Worked questions on a minibinder for the mussel protein MgC1q17

Target, putative C1q domain containing protein MgC1q17 from Mytilus (possibly one domain of it): MLKFWLIHLLTLTNFCVADQIFNFGCDSNSYTEKPAFLAFVKQHLSIPNEQIIKFDDVETNIGNHYNPLSGVFTTPKEGLYVMGCMIMAHADNDVHYKWMKNDTLILNGYVAKTGNPNSQTQSFVISLKRGDLISITKTGGGNIYGGRYSYMSGYLLN
Starting binder, a 79-residue minibinder: MDFDFDLDLDPDSPAGRAFRSPEFRQNLPHIKDALLPGEGESEEAEVARIRRILKAQFPGLDFDLEIARAFSAAIRRAA

Folding the sequences together gives this model.
Amino acid sequence: MLKFWLIHLLTLTNFCVADQIFNFGCDSNSYTEKPAFLAFVKQHLSIPNEQIIKFDDVETNIGNHYNPLSGVFTTPKEGLYVMGCMIMAHADNDVHYKWMKNDTLILNGYVAKTGNPNSQTQSFVISLKRGDLISITKTGGGNIYGGRYSYMSGYLLN
Amino acid sequence: MDFDFDLDLDPDSPAGRAFRSPEFRQNLPHIKDALLPGEGESEEAEVARIRRILKAQFPGLDFDLEIARAFSAAIRRAA
Repeated sequence: MLKFWLIHLLTLTNFCVADQIFNFGCDSNSYTEKPAFLAFVKQHLSIPNEQIIKFDDVETNIGNHYNPLSGVFTTPKEGLYVMGCMIMAHADNDVHYKWMKNDTLILNGYVAKTGNPNSQTQSFVISLKRGDLISITKTGGGNIYGGRYSYMSGYLLN
Repeated sequence: MDFDFDLDLDPDSPAGRAFRSPEFRQNLPHIKDALLPGEGESEEAEVARIRRILKAQFPGLDFDLEIARAFSAAIRRAA
């Protein structure tokens, strides 16, 4: 009678441990479920101010949450995200841009005119909710350098 | 894989026409997970989230609150 209870307890304990391990994300491939993207500007961009910069040359798009047709990253789950970009301007212009979360400004960016192609890199950590929309909008200046120089990226830290 | 996110929307309704448009179909893979119902989310919050996503992703289509409600209802039926 006691041994029968011990066998049942050990069986239940093994199931609980296996469920805990799988439920806690001990999978060595958990990265395949984590949102991550990297996209570049393919060709030099001439777009109006207040339009979203479409990084249309996709290198990484785990989960397909970055949309190259709209330039918008849509978060599939809440958490801490690392976002980053590099914006390169043509030699003869500057570029002003902003990061947007939905309709809210996150931060501004500025690439000064220098007579050579000039660039600015930004990186930040932000707490996001499920279904938040992250994009970069051009707000001033001229053309954005293509050819895989200018990029946008993001990933979930967890 | 479960991209058979095939919603039962009236094809003659604004929501049904939007759902079947080439623009929508091309963009859907990028937003489908964010359109699904969330845990503990009120209906009002769900509709607002769906409308926000649809308006931002499809600027060429005019999404209003009525269309977002139709999408929300169809998504809940399919889930």

The binder meets a patch of the target built mostly from loops: N64 to S70, V72, N102 and R130. Strand residues N61, T74, G131 and L133 complete it. The surface is largely polar, with greasy spots at L69, V72 and L133 and a positive charge at R130.

Two binder helices cover this patch. In helix 2, N27 hydrogen-bonds to target N67 and packs on L69, H30 hydrogen-bonds to the backbone of N64 and Y66, and D33 packs on H65. In helix 3, R52 reaches N102, L133 and the backbone of G131, I53 packs on T74, A56 packs on L133, and Q57 hydrogen-bonds to N67, S70 and T74. Between the helices, the backbone of L36 hydrogen-bonds to R130.

Both the structures and the outcomes below are computed: a prediction model's view of the interface decides each one, and nothing was measured in an assay. Each variant is compared with the current lead, which at first is the starting binder.

Q: In helix 2, what does H30D do?
A: It is predicted to be severely damaging, so the lead is unchanged. In the lead, H30 hydrogen-bonds to the backbone of target N64 and Y66 and packs on N64 and N67. With D30 the model finds no placement it trusts. A likely reason is charge: these neighbors offer no positive partner for an aspartate.

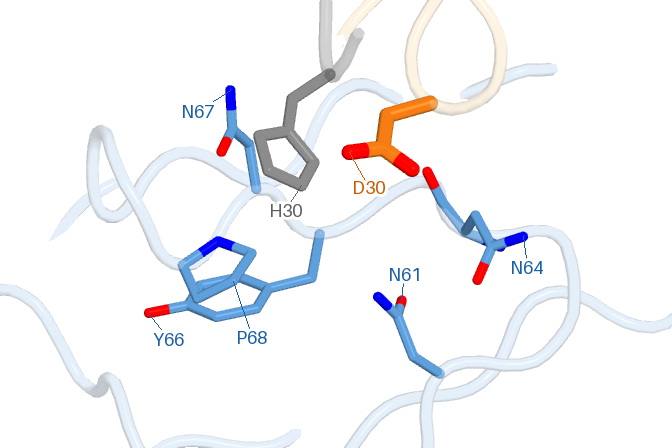
Close-up of H30D, with the old side chain in gray, the new one in orange and target residues N61, N64, Y66, N67 and P68 in blue. These views use one predicted model apiece and draw its polar contacts as dashes; the description keeps to bonds found in a majority of the models.

Q: One turn further along helix 2, what does D33A do?
A: It is predicted to be tolerated, with affinity about the same, and the lead stays. D33 packs on target H65, and its backbone hydrogen-bonds to R130. A33 gives up the packing but keeps the backbone bond, which suggests that the aspartate side chain contributes little.

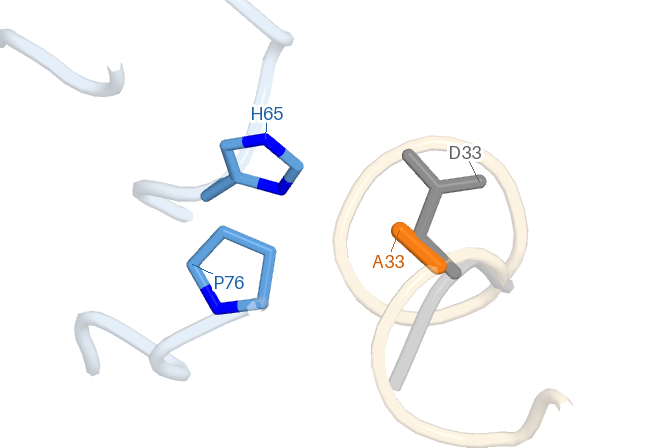
Close-up of D33A, with target residues H65 and P76.

Q: What happens with P29E + H30N, neighbors in helix 2?
A: The pair is expected to reduce affinity and is not carried forward. P29 only grazes target N64, whereas H30 holds the backbone of N64 and Y66. Neither new side chain gets a reliable placement, so the contacts cannot say which edit does the harm.

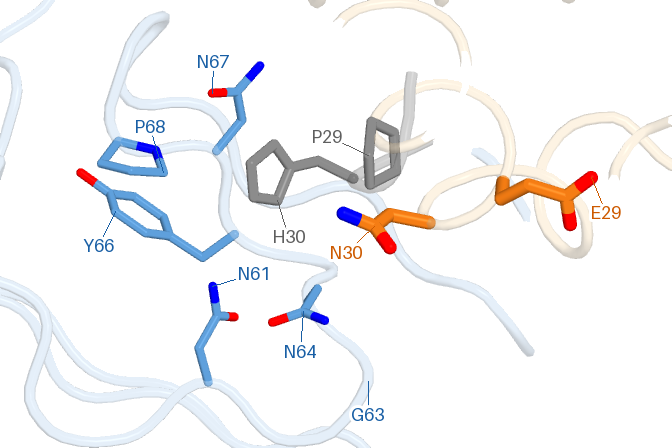
Close-up of P29E and H30N, with target residues N61, G63, N64, Y66, N67 and P68.

Q: What does N27R + R52Y do, with one edit in each helix?
A: A large loss of affinity is expected, and the lead holds. N27 bonds to target N67 and packs on L69; R52 bonds to N102 and to the backbone of G131, and packs on N102 and L133. The variant has no dependable pose. Losing the arginine's polar reach may matter, but the two edits are not separated.

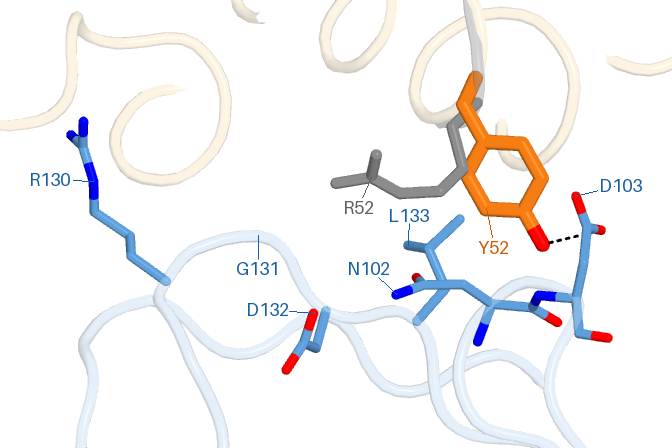
Close-up of R52Y, with target residues N102, D103, R130, G131, D132 and L133.

Q: What does H30N + A34T do in helix 2?
A: Little change is predicted, so the pair is tolerated without replacing the lead. N30 gives up the bonds to the N64 and Y66 backbone but hydrogen-bonds to target N67 and packs on it. T34 packs on T74, which A34 only grazed. Elsewhere, Q26 gains packing on L69 and R49 on G131, while D33 loses its contacts with H65 and R130. Gains and losses may simply offset each other.

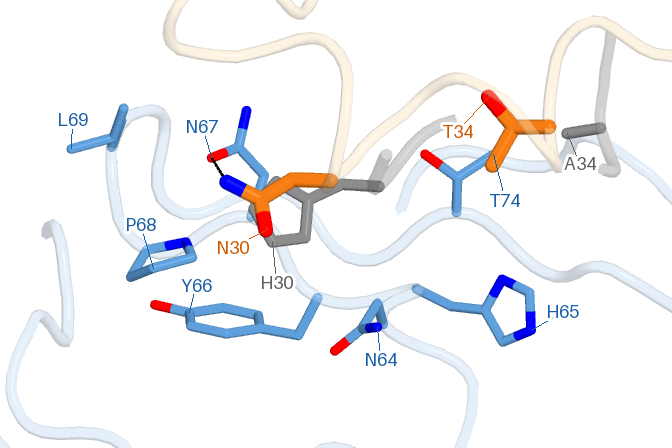
Close-up of H30N and A34T, with target residues N64, H65, Y66, N67, P68, L69 and T74.

Q: What does D33V + I53Y do, again across both helices?
A: It is predicted to be damaging, and the lead is kept. D33 packs on target H65 and I53 on T74, but neither replacement settles into a credible pose. D33A was tolerated, so losing the aspartate side chain is unlikely to be the whole story; the bulkier tyrosine may fit poorly, though this pair cannot prove it.

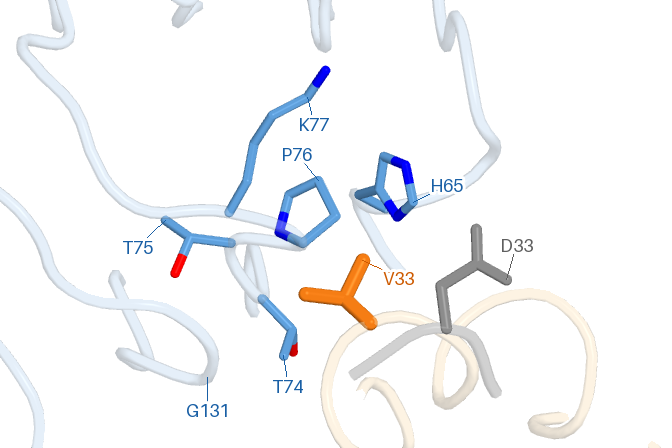
Close-up of D33V, with the variant laid onto the earlier design's pose and target residues H65, T74, T75, P76, K77 and G131.

Q: What does Q57H do in helix 3?
A: It is expected to enhance affinity, and it becomes the current lead. H57 keeps the glutamine's hydrogen bonds to target N67, S70 and T74 and its packing on V72, and adds packing on N67. The gain comes even though R52 loses its bond to the G131 backbone. An aromatic ring that can still hydrogen-bond plausibly suits this mixed surface.

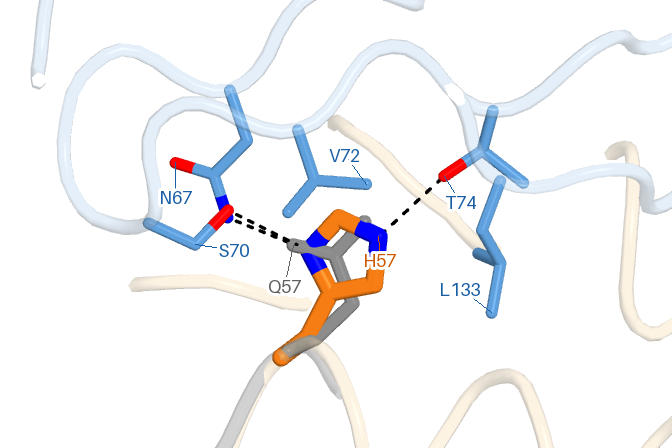
Close-up of Q57H, with target residues N67, S70, V72, T74 and L133.

Q: With H57 in place, what does I53N do?
A: Affinity is expected to fall, so I53 stays. The isoleucine packs on target T74; N53 packs on L133 instead, and the whole pose shifts. H57 picks up packing on S70, but that does not make up the loss. A polar asparagine is probably a poorer packing residue here than a greasy isoleucine.

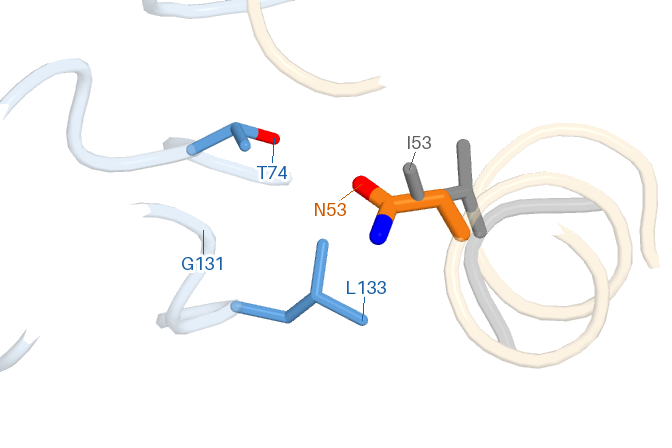
Close-up of I53N, with target residues T74, G131 and L133.

Q: What does H30Y + D33T do in helix 2?
A: The pair is predicted to be advantageous and joins Q57H in the current lead. H30 bonds to the backbone of target N64 and Y66 and packs on N67 and P68. Y30 drops those bonds and packs on N64, N67 and P68. T33 keeps the packing on H65 and the backbone bond to R130, and adds packing on P76. Broader packing may explain the gain, which the two edits share.

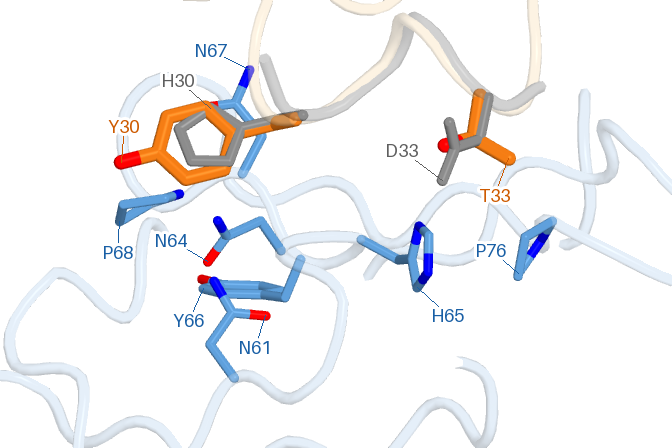
Close-up of H30Y and D33T, with target residues N61, N64, H65, Y66, N67, P68 and P76.

Q: What does N27V + Y30S do to this lead?
A: A large drop in affinity is expected, and neither edit is kept. V27 only grazes target N67, losing the hydrogen bond to it and the packing on L69. S30 swaps the tyrosine's packing on N64, N67 and P68 for packing on H65 and a backbone-to-backbone bond with N64. Q26 gains packing on L69, while T33 loses H65. The smaller side chains probably cover less of the loop.

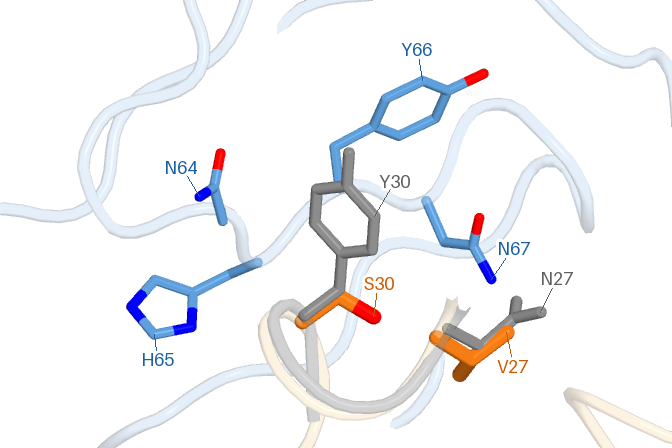
Close-up of N27V and Y30S, with the old binder laid onto the new pose and target residues N64, H65, Y66 and N67.

Q: What does N27V do alone?
A: It is predicted to be damaging, though less so than the pair before it, which implies that Y30S added harm of its own. V27 has only slight contact with target N67 and L69, and Q26's new packing on L69 does not compensate. Valine's side chain cannot hydrogen-bond, a likely handicap beside N67. The lead keeps N27.

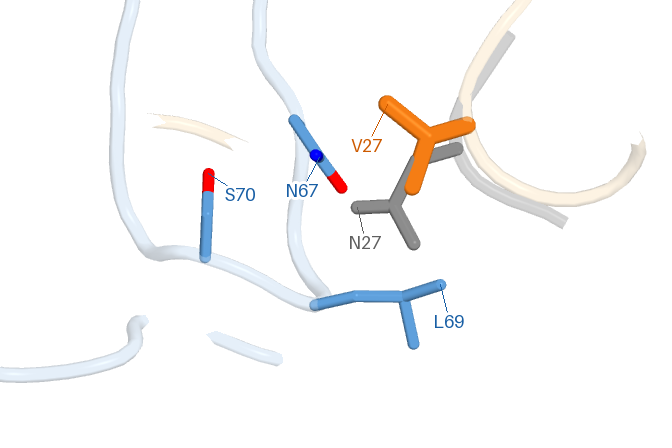
Close-up of N27V, with target residues N67, L69 and S70.

Q: Does Q26M + N27V fare differently?
A: No, affinity is still expected to fall, and the lead stands. M26 packs on target L69, which Q26 only brushes, and R49 packs on G131. V27 again lacks the bond to N67. Extra greasy contact at L69 apparently does not replace that polar one.

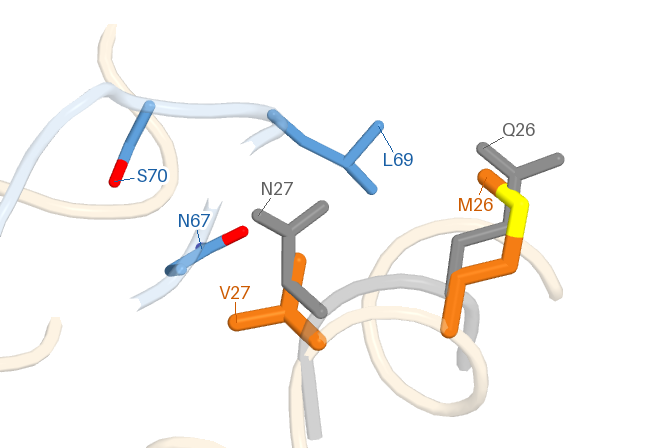
Close-up of Q26M and N27V, with target residues N67, L69 and S70.

Q: What does R52Y + H57M do in helix 3?
A: It is predicted to be severely damaging and is dropped. Y52 still packs on target N102 and L133 but loses the bonds to N102 and the G131 backbone. M57 packs on V72 and L133 but loses the bonds to N67, S70 and T74. N27 also loses its packing on L69. Trading so many polar contacts for greasy ones is the likely cost, shared between the edits.

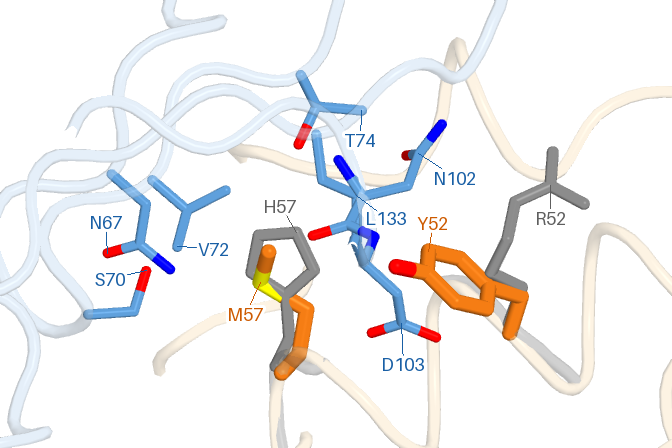
Close-up of R52Y and H57M, with the old binder laid onto the new pose and target residues N67, S70, V72, T74, N102, D103 and L133.

Q: What does N27H + R49N do?
A: It is expected to enhance affinity, and both edits enter the current lead. H27 keeps the same kinds of contact as N27, a hydrogen bond to target N67 and packing on L69. R49 sat near R130, positive beside positive; N49 touches nothing steadily. Relieving that repulsion is a plausible reason, but the edits were not tested apart. R52 loses its packing on N102 while keeping its hydrogen bonds.

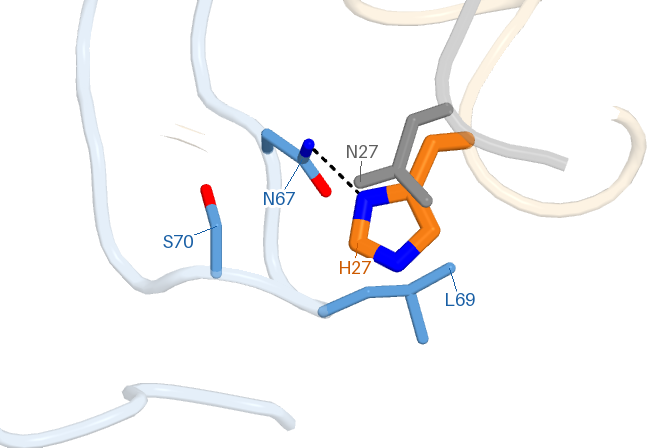
Close-up of N27H, with target residues N67, L69 and S70.

Q: What does E41H + R52Q do, in a loop and in helix 3?
A: The pair is predicted to be damaging, and the lead is unchanged. Residue 41 has no steady target contact before or after. Q52 still packs on target L133 but loses the arginine's bonds to N102 and the G131 backbone. Suspicion falls on R52Q, although no variant isolates it.

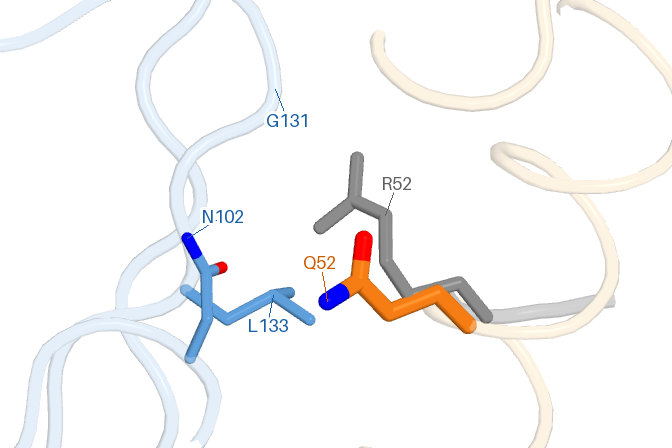
Close-up of R52Q, with target residues N102, G131 and L133.

Q: What does Y30T + L36W do?
A: Affinity is expected to fall sharply, so both edits are left out. T30 packs on target H65 and N67, without the tyrosine's contact with N64 and P68. W36 packs on R130 but loses the backbone bond to it. T33 exchanges packing on H65 for a hydrogen bond, and H57 loses S70. The smaller residue at 30 and the bulkier one at 36 could each contribute.

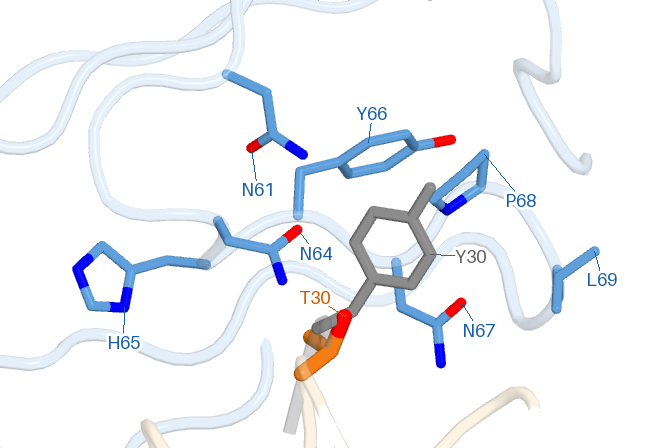
Close-up of Y30T, with target residues N61, N64, H65, Y66, N67, P68 and L69.

Q: What does A56K do in helix 3?
A: It is predicted to be tolerated, with no clear change, so A56 remains. The alanine packs on target L133; K56 packs on V72 and L133 and hydrogen-bonds to the backbone of N102. The contacts alone do not explain why these additions bring no expected gain.

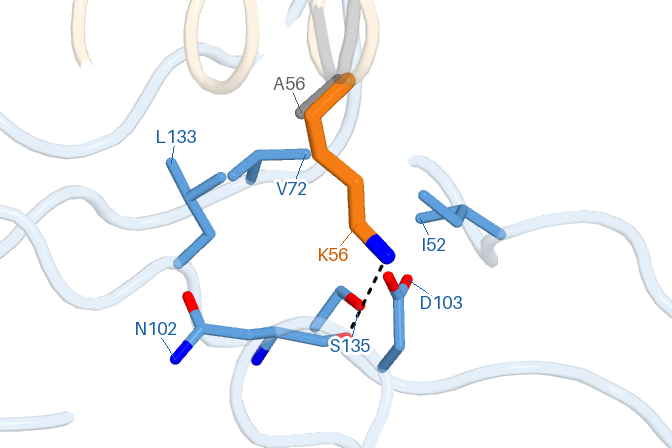
Close-up of A56K, with target residues I52, V72, N102, D103, L133 and S135.

The best design overall is therefore the lead carrying N27H, H30Y, D33T, R49N and Q57H. Its affinity is predicted to be far better than the starting binder's, with a confidently modelled interface.
Final binder: MDFDFDLDLDPDSPAGRAFRSPEFRQHLPYIKTALLPGEGESEEAEVANIRRILKAHFPGLDFDLEIARAFSAAIRRAA

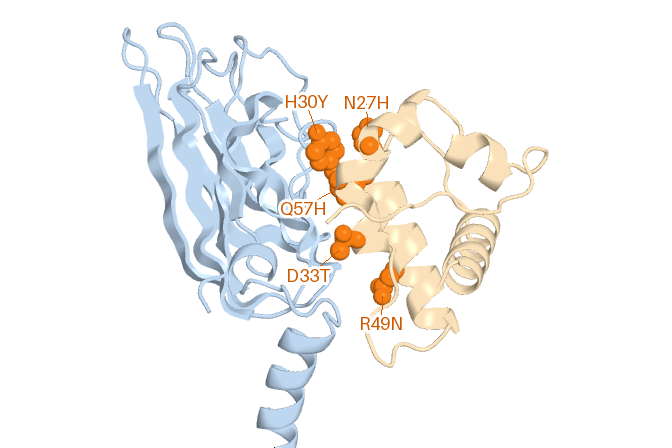
The whole final complex, with the target in pale blue, the binder in pale orange and the side chains that differ from the start as orange spheres.

What does this target want from a binder? The predictions favor side chains that hydrogen-bond to its polar loops while packing on them. At binder position 27, that means asparagine or histidine, facing target N67 and L69; valine is a poor choice. At 57, histidine is favored over glutamine for N67, S70, T74 and V72, and methionine appears only in a failing pair. At 52, arginine looks valuable for N102 and the G131 backbone: every variant replacing it is predicted to be worse, though always alongside another edit.

Position 30 favors a broad aromatic residue over N64, N67 and P68. Tyrosine arrived together with D33T, so its own share is unknown. Aspartate is damaging there, serine appears to be, threonine is suspect, and asparagine gave mixed results. Position 33 is more forgiving, since alanine was tolerated. I53 is worth keeping over asparagine, even though it makes no steady contact in the final model. Position 56 accepts alanine or lysine.

Near R130, the predictions favor keeping L36 and its backbone bond, and they hint that a nearby positive charge on the binder is best avoided. Above all, they warn against giving up polar contacts for greasy ones.